# Mutational analysis of a minibinder against a THAP4-like β-barrel protein

The surface covered by the binder comprised β-strands and neighbouring loops of a THAP4-like heme-binding β-barrel domain-containing protein from Pterygota. All structures and mutational effects described here were obtained by computation, not measured experimentally.

Target sequence: MPPVQFHPAVEPIRWLVGKWKSTKAVGDFPTIKPFTYNEEMEFESLGQPLLNYQSKTCHPVANNPMHLESGFLRINPGTSNVAFMVSHNFGLVSLEEGTVVDNNLNLKSTHIGRMSFAKDPAVTEIARSFVYSPNDKKLHITVLMATSNTELHQHLVVEYEKL

Starting 91-residue minibinder: NEEDKKILEEFKKIFKKMSLEELYDAEDIFEEMVQKLRKKVEETGSEKLKRELELLLRIYFVLMKAIYERQEELGVSDPYLKYYKDFLDNQ

Structure prediction before any mutation:
Amino acid sequence: MPPVQFHPAVEPIRWLVGKWKSTKAVGDFPTIKPFTYNEEMEFESLGQPLLNYQSKTCHPVANNPMHLESGFLRINPGTSNVAFMVSHNFGLVSLEEGTVVDNNLNLKSTHIGRMSFAKDPAVTEIARSFVYSPNDKKLHITVLMATSNTELHQHLVVEYEKL
Amino acid sequence: NEEDKKILEEFKKIFKKMSLEELYDAEDIFEEMVQKLRKKVEETGSEKLKRELELLLRIYFVLMKAIYERQEELGVSDPYLKYYKDFLDNQ
Repeated sequence: MPPVQFHPAVEPIRWLVGKWKSTKAVGDFPTIKPFTYNEEMEFESLGQPLLNYQSKTCHPVANNPMHLESGFLRINPGTSNVAFMVSHNFGLVSLEEGTVVDNNLNLKSTHIGRMSFAKDPAVTEIARSFVYSPNDKKLHITVLMATSNTELHQHLVVEYEKL
Repeated sequence: NEEDKKILEEFKKIFKKMSLEELYDAEDIFEEMVQKLRKKVEETGSEKLKRELELLLRIYFVLMKAIYERQEELGVSDPYLKYYKDFLDNQ
């Protein structure tokens, strides 16, 4: 395992580094029953102007894997501009861009790639808000989603604590 | 085993007749049952309760699959959850 090192460029997003476990994770979307899940998420620095990213969600009752994400959160050195490149286990890739200000990171998809045999409805837009509260050491993430039949709507709201 | 398969087939028939709202109500009930039984297994280590929990979880998987199938029939599904049915089909 490489030593923990931080490229100077990642300082604005350094508060994301570590392993995170959800304390409350709720999904909601028009016309379905709200649902809950368990999530473990990790951002890892390896000394480049980026963080490695992975996330695994599990069904809260059955404990088997549900949604998985992997990717990279890159920051443009000397700026607050970030790009989040994410692969999703249901056959979607997203490029999301935005900015970090203090402990707030906001991202919106600029490109979404979808496998040719993906089932409808298609995801057409993703937006994410990350808010870290240092006083209570909690990370909050809100994910918005648009699909081919639903305009952009809040989808996931998750609170995490660092492991 | 053949007895468990008969039980699962009966629950498949029952769940197929239920509305999506009835399936959601059943989901709440079965979730509570699984959580309570899992806690008892953790506290006692009982092999009998472990076998009961295994069957209860399989019934719960049949229920979840019925929910996702009904959602698909009604055109009300979440892309993030839709592929979870593929996992359930393999259980």

In the starting model, binder helix 2 lay against target Lys33 and Val61, and helix 3 against target His59, Val61 and Ala62. The following binder loop met a largely nonpolar patch that included target Phe90, Met145 and Leu156, while helix 4 reached target Asn64 and Lys119. Each design was built from, and compared with, the best one so far, termed the reference.

## 1. Lys82 to Gly

Binder Lys82, in helix 4, packed against target Lys119 and Asp120 and hydrogen-bonded to the latter's backbone. The mutation appeared favorable to predicted binding, and this design became the reference.

Gly82 only grazed target Lys119, which gained a salt bridge with binder Glu72 but also had binder Lys85 nearby. The backbone of binder Gly75 formed a hydrogen bond to target Asn149. Removing a long, positive side chain beside a target lysine may have let the region settle more comfortably.

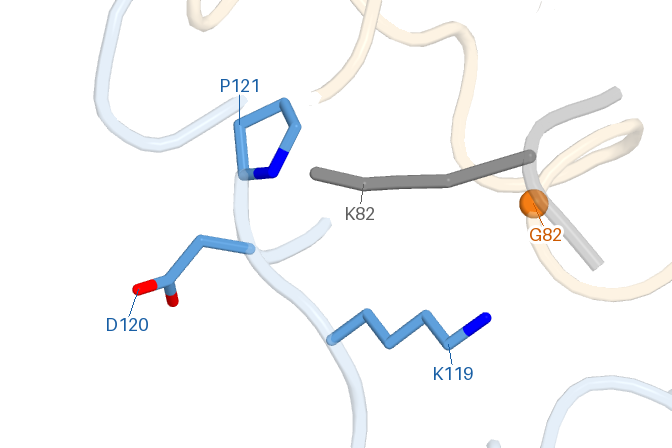
Binder Lys82 (old side chain, gray) to Gly (new residue, orange), with target Lys119, Asp120 and Pro121 (blue). In every panel, a dashed line is a polar contact in that particular model; the discussion ignores those that don't recur across predictions.

## 2. Leu81 to Glu

Binder Leu81, in the loop before helix 4, rested on target Phe35. Glutamate here was predicted to render the binder less potent than the reference, and was discarded.

Glu81 hardly reached the aromatic ring, and binder Tyr83 shifted from target Met115 and Lys119 toward target Met66 and His67. A carboxylate was probably ill suited to these nonpolar surroundings, where it would shed water without finding a charged partner.

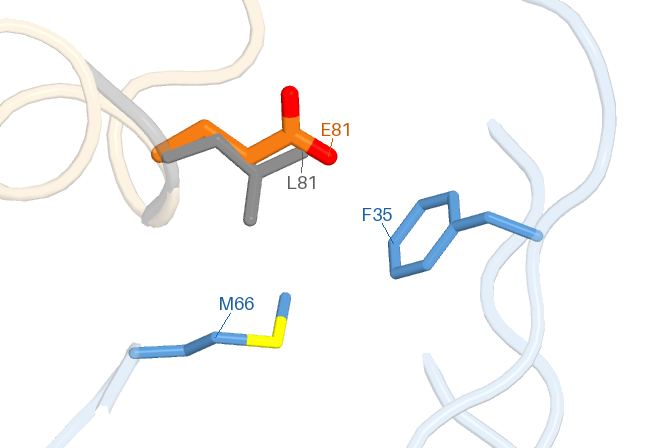
Binder Leu81 to Glu, with target Phe35 and Met66.

## 3. Gln35 to Ile

Binder Gln35, in helix 2, brushed target Pro60 and Val61. In predicted binding, the isoleucine design was about equivalent to the reference, which was retained.

Ile35 made no stable contact with the target, suggesting that the glutamine's marginal contacts had contributed little.

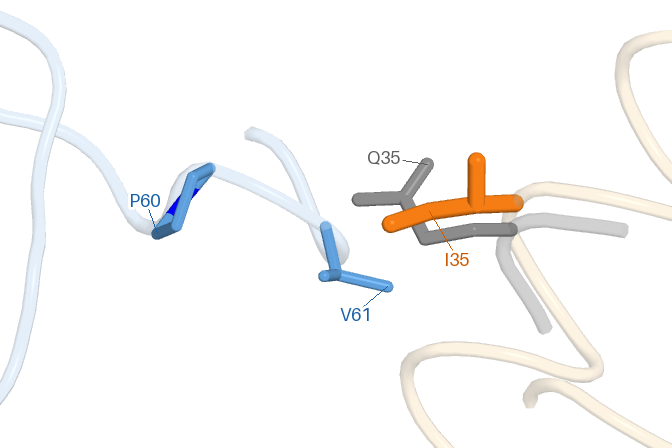
Binder Gln35 to Ile, with target Pro60 and Val61.

## 4. Glu31 to Asp

Binder Glu31, in helix 2, packed against target Val61. Shortening it seemed to leave computed affinity intact, so the reference stood.

Asp31 still met that valine, and binder Phe87 gained contact with target Pro65. The packing apparently did not require glutamate's extra methylene group.

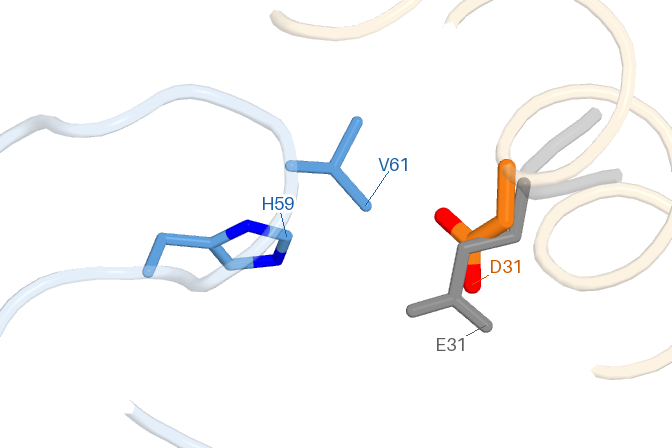
Binder Glu31 to Asp, with target His59 and Val61.

## 5. Asp78 to Phe

Binder Asp78, in the loop, lay against target Ile32 and His155 and hydrogen-bonded to the histidine. For phenylalanine, the predicted effect on binding was unfavorable, and the mutation was dropped.

The ring packed on target Phe29, Ile32, Met145 and His155, but could not supply the hydrogen bond. Binder Tyr80 lost contact with target His155 and Leu156, and binder Gly75 lost its bond to target Asn149. The added nonpolar contact probably failed to repay the lost polar bonds and the disturbance of the loop.

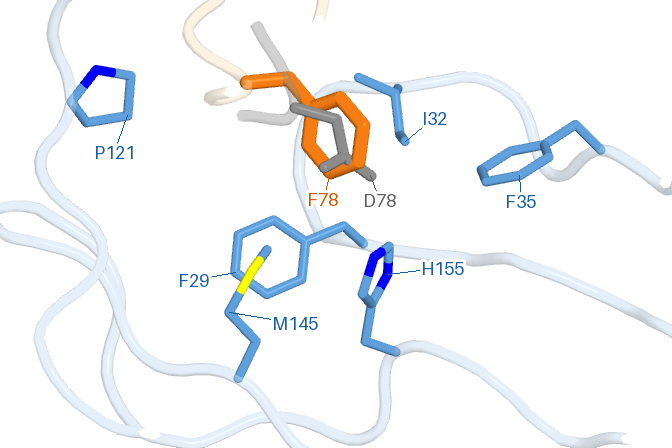
Binder Asp78 to Phe, with target Phe29, Ile32, Met145 and His155.

## 6. Glu72 to Asp

Binder Glu72, in helix 3, formed a salt bridge with target Lys119. Placed in the reference, aspartate appeared inconsequential for modelled binding and was not adopted.

Asp72 had no lasting contact with the target. The bridge was thus apparently dispensable, as ion pairs exposed to water often are.

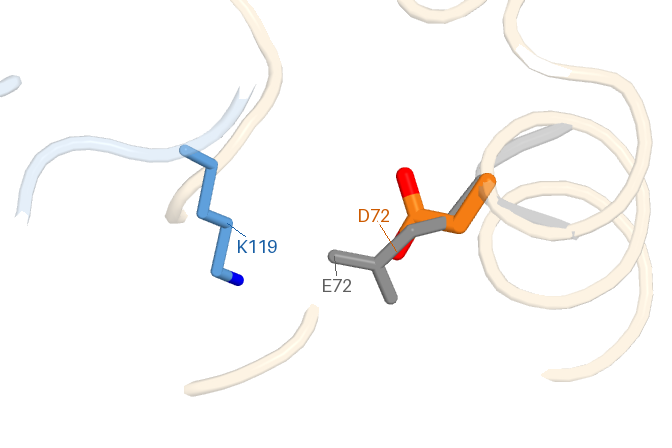
Binder Glu72 to Asp, with target Lys119.

## 7. Glu27 to Arg, Glu31 to Arg and Pro79 to His

In binder helix 2, Glu27 formed a salt bridge with target Lys33, and Glu31 touched target Val61. Binder Pro79, in the loop, nestled among target Phe90, Pro121, Val123, Met145 and Thr147. Together, the mutations were predicted to make the binder far less potent, and the reference was kept.

The complex could not be modelled reliably, so no new contacts could be assigned. Arg27 might have repelled the target lysine, and His79 might have fitted poorly where the compact, rigid proline had been. No single mutation could be held responsible.

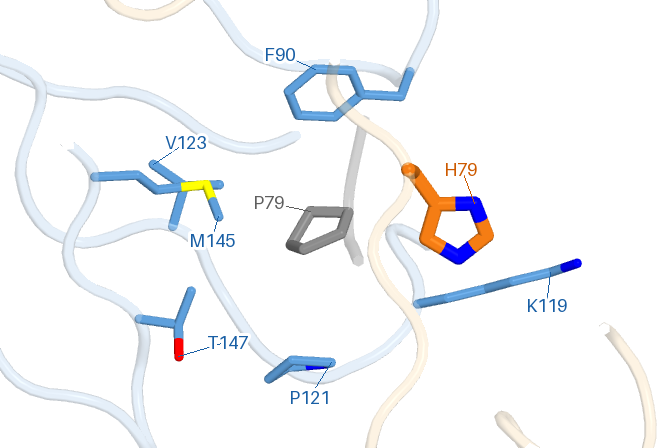
Binder Pro79 to His, laid onto the earlier design's pose, with target Phe90, Pro121, Val123, Met145 and Thr147.

## 8. Phe61 to Tyr

Binder Phe61, in helix 3, leaned on target Ala62. Against the reference, predicted binding with tyrosine was essentially equivalent, and phenylalanine stayed.

Tyr61 preserved the contact, and its hydroxyl group apparently found no partner on the target.

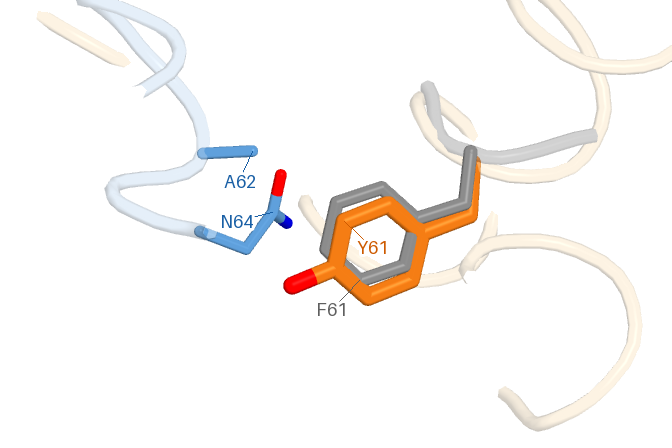
Binder Phe61 to Tyr, with target Ala62 and Asn64.

## 9. Lys39 to Ala, Val76 to Ala and Tyr80 to Leu

Binder Lys39, in helix 2, had no regular target contact. In the binder loop, Val76 touched target Thr31, while Tyr80 packed against target His67, Phe90, Met145, His155 and Leu156. The combination seemed to diminish predicted affinity and was set aside.

Ala39 remained off the interface, and Ala76 still met target Thr31. Leu80 kept the histidines and phenylalanine but lost target Met145 and Leu156. The short, branched leucine may have underfilled this pocket, although its effect was not isolated.

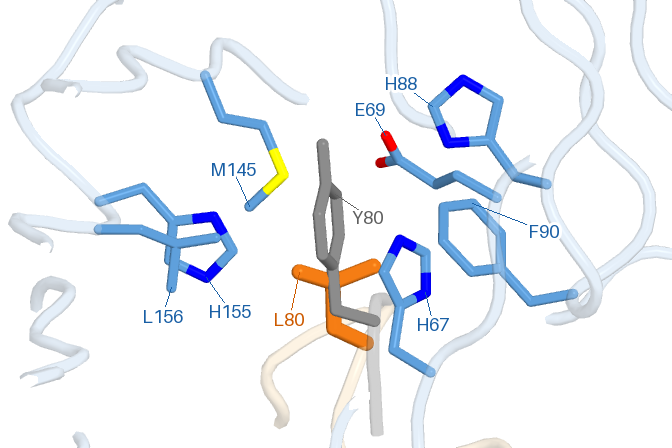
Binder Tyr80 to Leu, with target His67, Phe90, Met145, His155 and Leu156.

## 10. Met64 to Glu

Binder Met64, in helix 3, packed against target His59. With glutamate, the computed effect on binding was neutral, leaving the reference unchanged.

Glu64 hydrogen-bonded to the same histidine. Because an imidazole ring offers both a packing face and polar nitrogens, one interaction may simply have replaced the other.

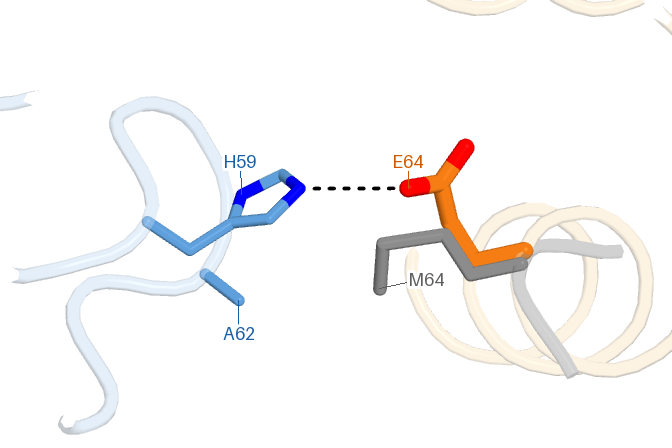
Binder Met64 to Glu, with target His59 and Ala62.

## 11. Met64 to Leu, Tyr83 to Ala and Lys85 to His

Binder Met64 lay on target His59. In binder helix 4, Tyr83 packed against target Phe90, Met115 and Lys119 and hydrogen-bonded to that lysine's backbone, while Lys85 sat near its positive charge. The set appeared favorable to predicted binding and was carried forward as the reference.

Leu64 only skimmed target His59, Ala83 met target Asn89, and His85 made no persistent contact. Binder Leu81 moved from target Phe35 to Met66, and binder Phe61 reached target Asn64, to which binder Tyr84 no longer hydrogen-bonded. Relief of lysine–lysine repulsion was a plausible benefit, as was a looser fit for helix 4 without the tyrosine, but the contributions could not be separated.

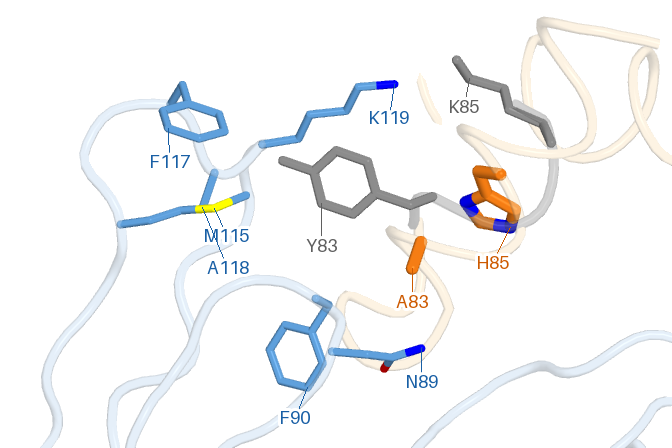
Binder Tyr83 to Ala and Lys85 to His, with target Asn89, Phe90, Met115 and Lys119.

## 12. Val62 to Ala

Binder Val62, in helix 3, did not engage the target. Alanine was predicted to leave the binder about equally potent and was not retained.

Ala62 also stayed clear of the target, which probably explained the lack of effect.

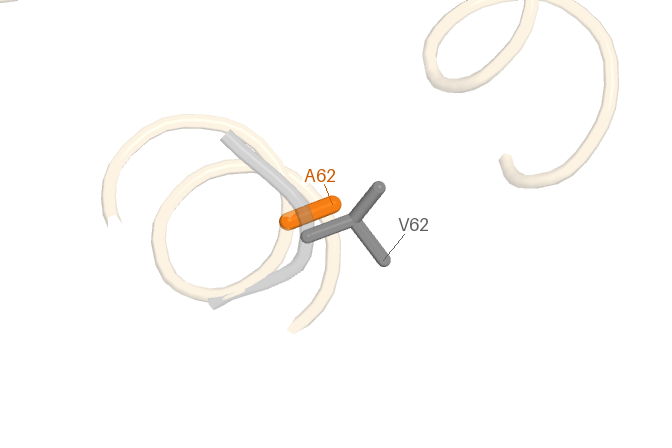
Binder Val62 to Ala, with no target residue close enough to be drawn.

## 13. Phe11 to Tyr

Binder Phe11, in helix 1, lay away from the interface. Relative to the reference, the tyrosine design was comparable in computed binding and did not replace it.

Tyr11 likewise made no target contact, and the binder seemed to tolerate the added hydroxyl group.

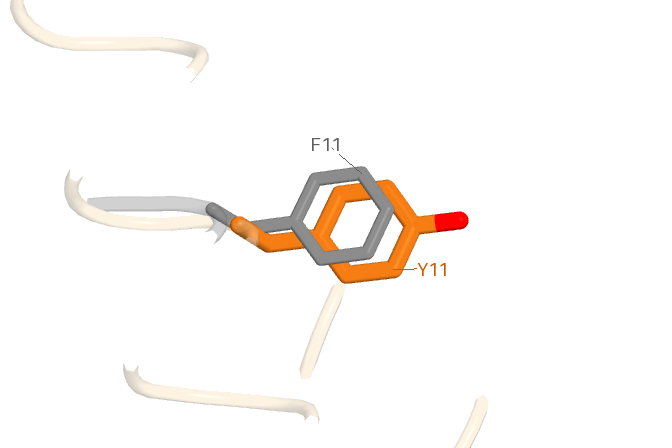
Binder Phe11 to Tyr, with no target residue near enough to be shown.

## 14. Glu31 to Asp, Glu69 to Asp and Tyr80 to Met

Binder Glu31 touched target Val61, and binder Glu69, in helix 3, had no stable target contact. Binder Tyr80 occupied the pocket lined by target His67, Phe90, Met145, His155 and Leu156. These mutations together seemed to enhance predicted affinity, and the design became the reference.

Neither aspartate altered its position's contacts. Met80 lost target Met145 but, unlike leucine, kept target Leu156 and added target Phe35. Binder Tyr84 regained its hydrogen bond to target Asn64 and met target Pro65, while binder His85 packed on target Lys119. Binder Phe61, Leu81 and Phe87 lost some packing.

Methionine's long, flexible side chain may have conformed well to the pocket. Asp31 alone had been neutral on an earlier reference, which pointed toward Met80, but a contribution from Asp69 or the combination could not be excluded.

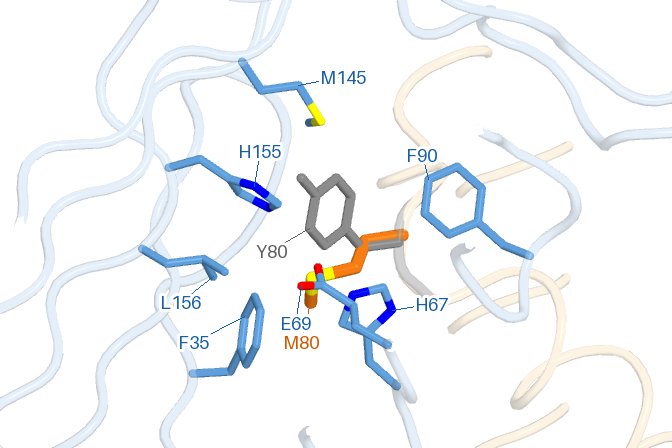
Binder Tyr80 to Met, with target Phe35, His67, Phe90, His155 and Leu156.

## 15. Asp4 to Ala, Phe61 to Tyr and Phe87 to Trp

Binder Asp4, in helix 1, was off the interface. Binder Phe61 rested on target Ala62, and binder Phe87, in helix 4, grazed target Asn64. Taken together, the mutations were neutral for predicted binding and were not kept.

Ala4 made no contact, Tyr61 lightly touched target Ala62 and Asn64, and Trp87 remained marginal. Binder Asp78 lost its packing on target Ile32. The larger aromatic side chains apparently found little extra surface to bury.

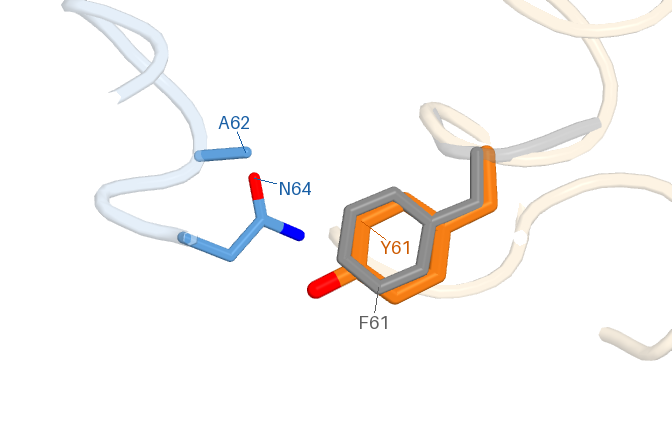
Binder Phe61 to Tyr, with target Ala62 and Asn64.

## Final design

Design 14 was the best overall, with a confidently modelled interface and far better predicted binding than the starting design. It carried Asp31, Leu64, Asp69, Met80, Gly82, Ala83 and His85.

Final sequence: NEEDKKILEEFKKIFKKMSLEELYDAEDIFDEMVQKLRKKVEETGSEKLKRELELLLRIYFVLLKAIYDRQEELGVSDPMLGAYHDFLDNQ

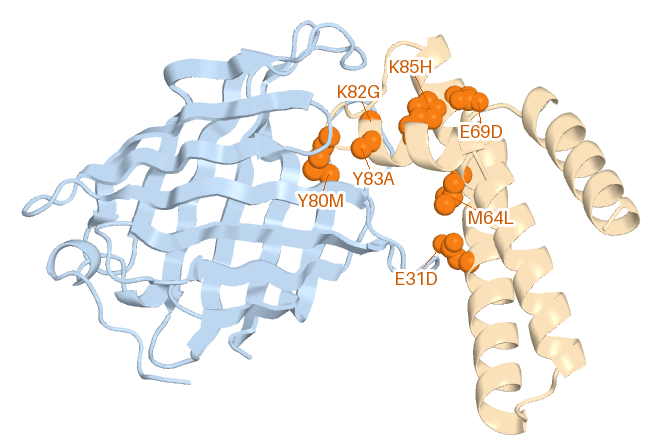
The final complex, with the target in pale blue, the binder in pale orange and side chains that differ from the start as orange spheres.

## What the predictions favored

The binder loop appeared to carry the core of the interface. The predictions favored a small hydrogen-bonding residue at binder position 78, facing target His155, and a long nonpolar side chain at 80, reaching target Phe90 and Leu156. Binder Pro79 remained against target Pro121, Val123, Met145 and Thr147, although it was never varied alone.

In helix 4, the favored designs had small residues at binder positions 82 and 83 and no lysine at 82 or 85, near target Lys119. That lysine instead paired with binder Asp86. Other contacts in the final model were never tested singly: binder Glu27 and Asp28 with target Lys33, binder Arg38 with the backbone of target Val61, binder Tyr60 with target His59 to Ala62, and binder Tyr84 with target Asn64. Binder positions 31, 35, 61, 64 and 72 tolerated the single substitutions tried.

The predictions argued against a bulky aromatic at binder position 78 and a negative charge at 81. From combined mutations only, they also disfavored leucine at 80 and, strongly, arginines at 27 and 31 together with histidine at 79.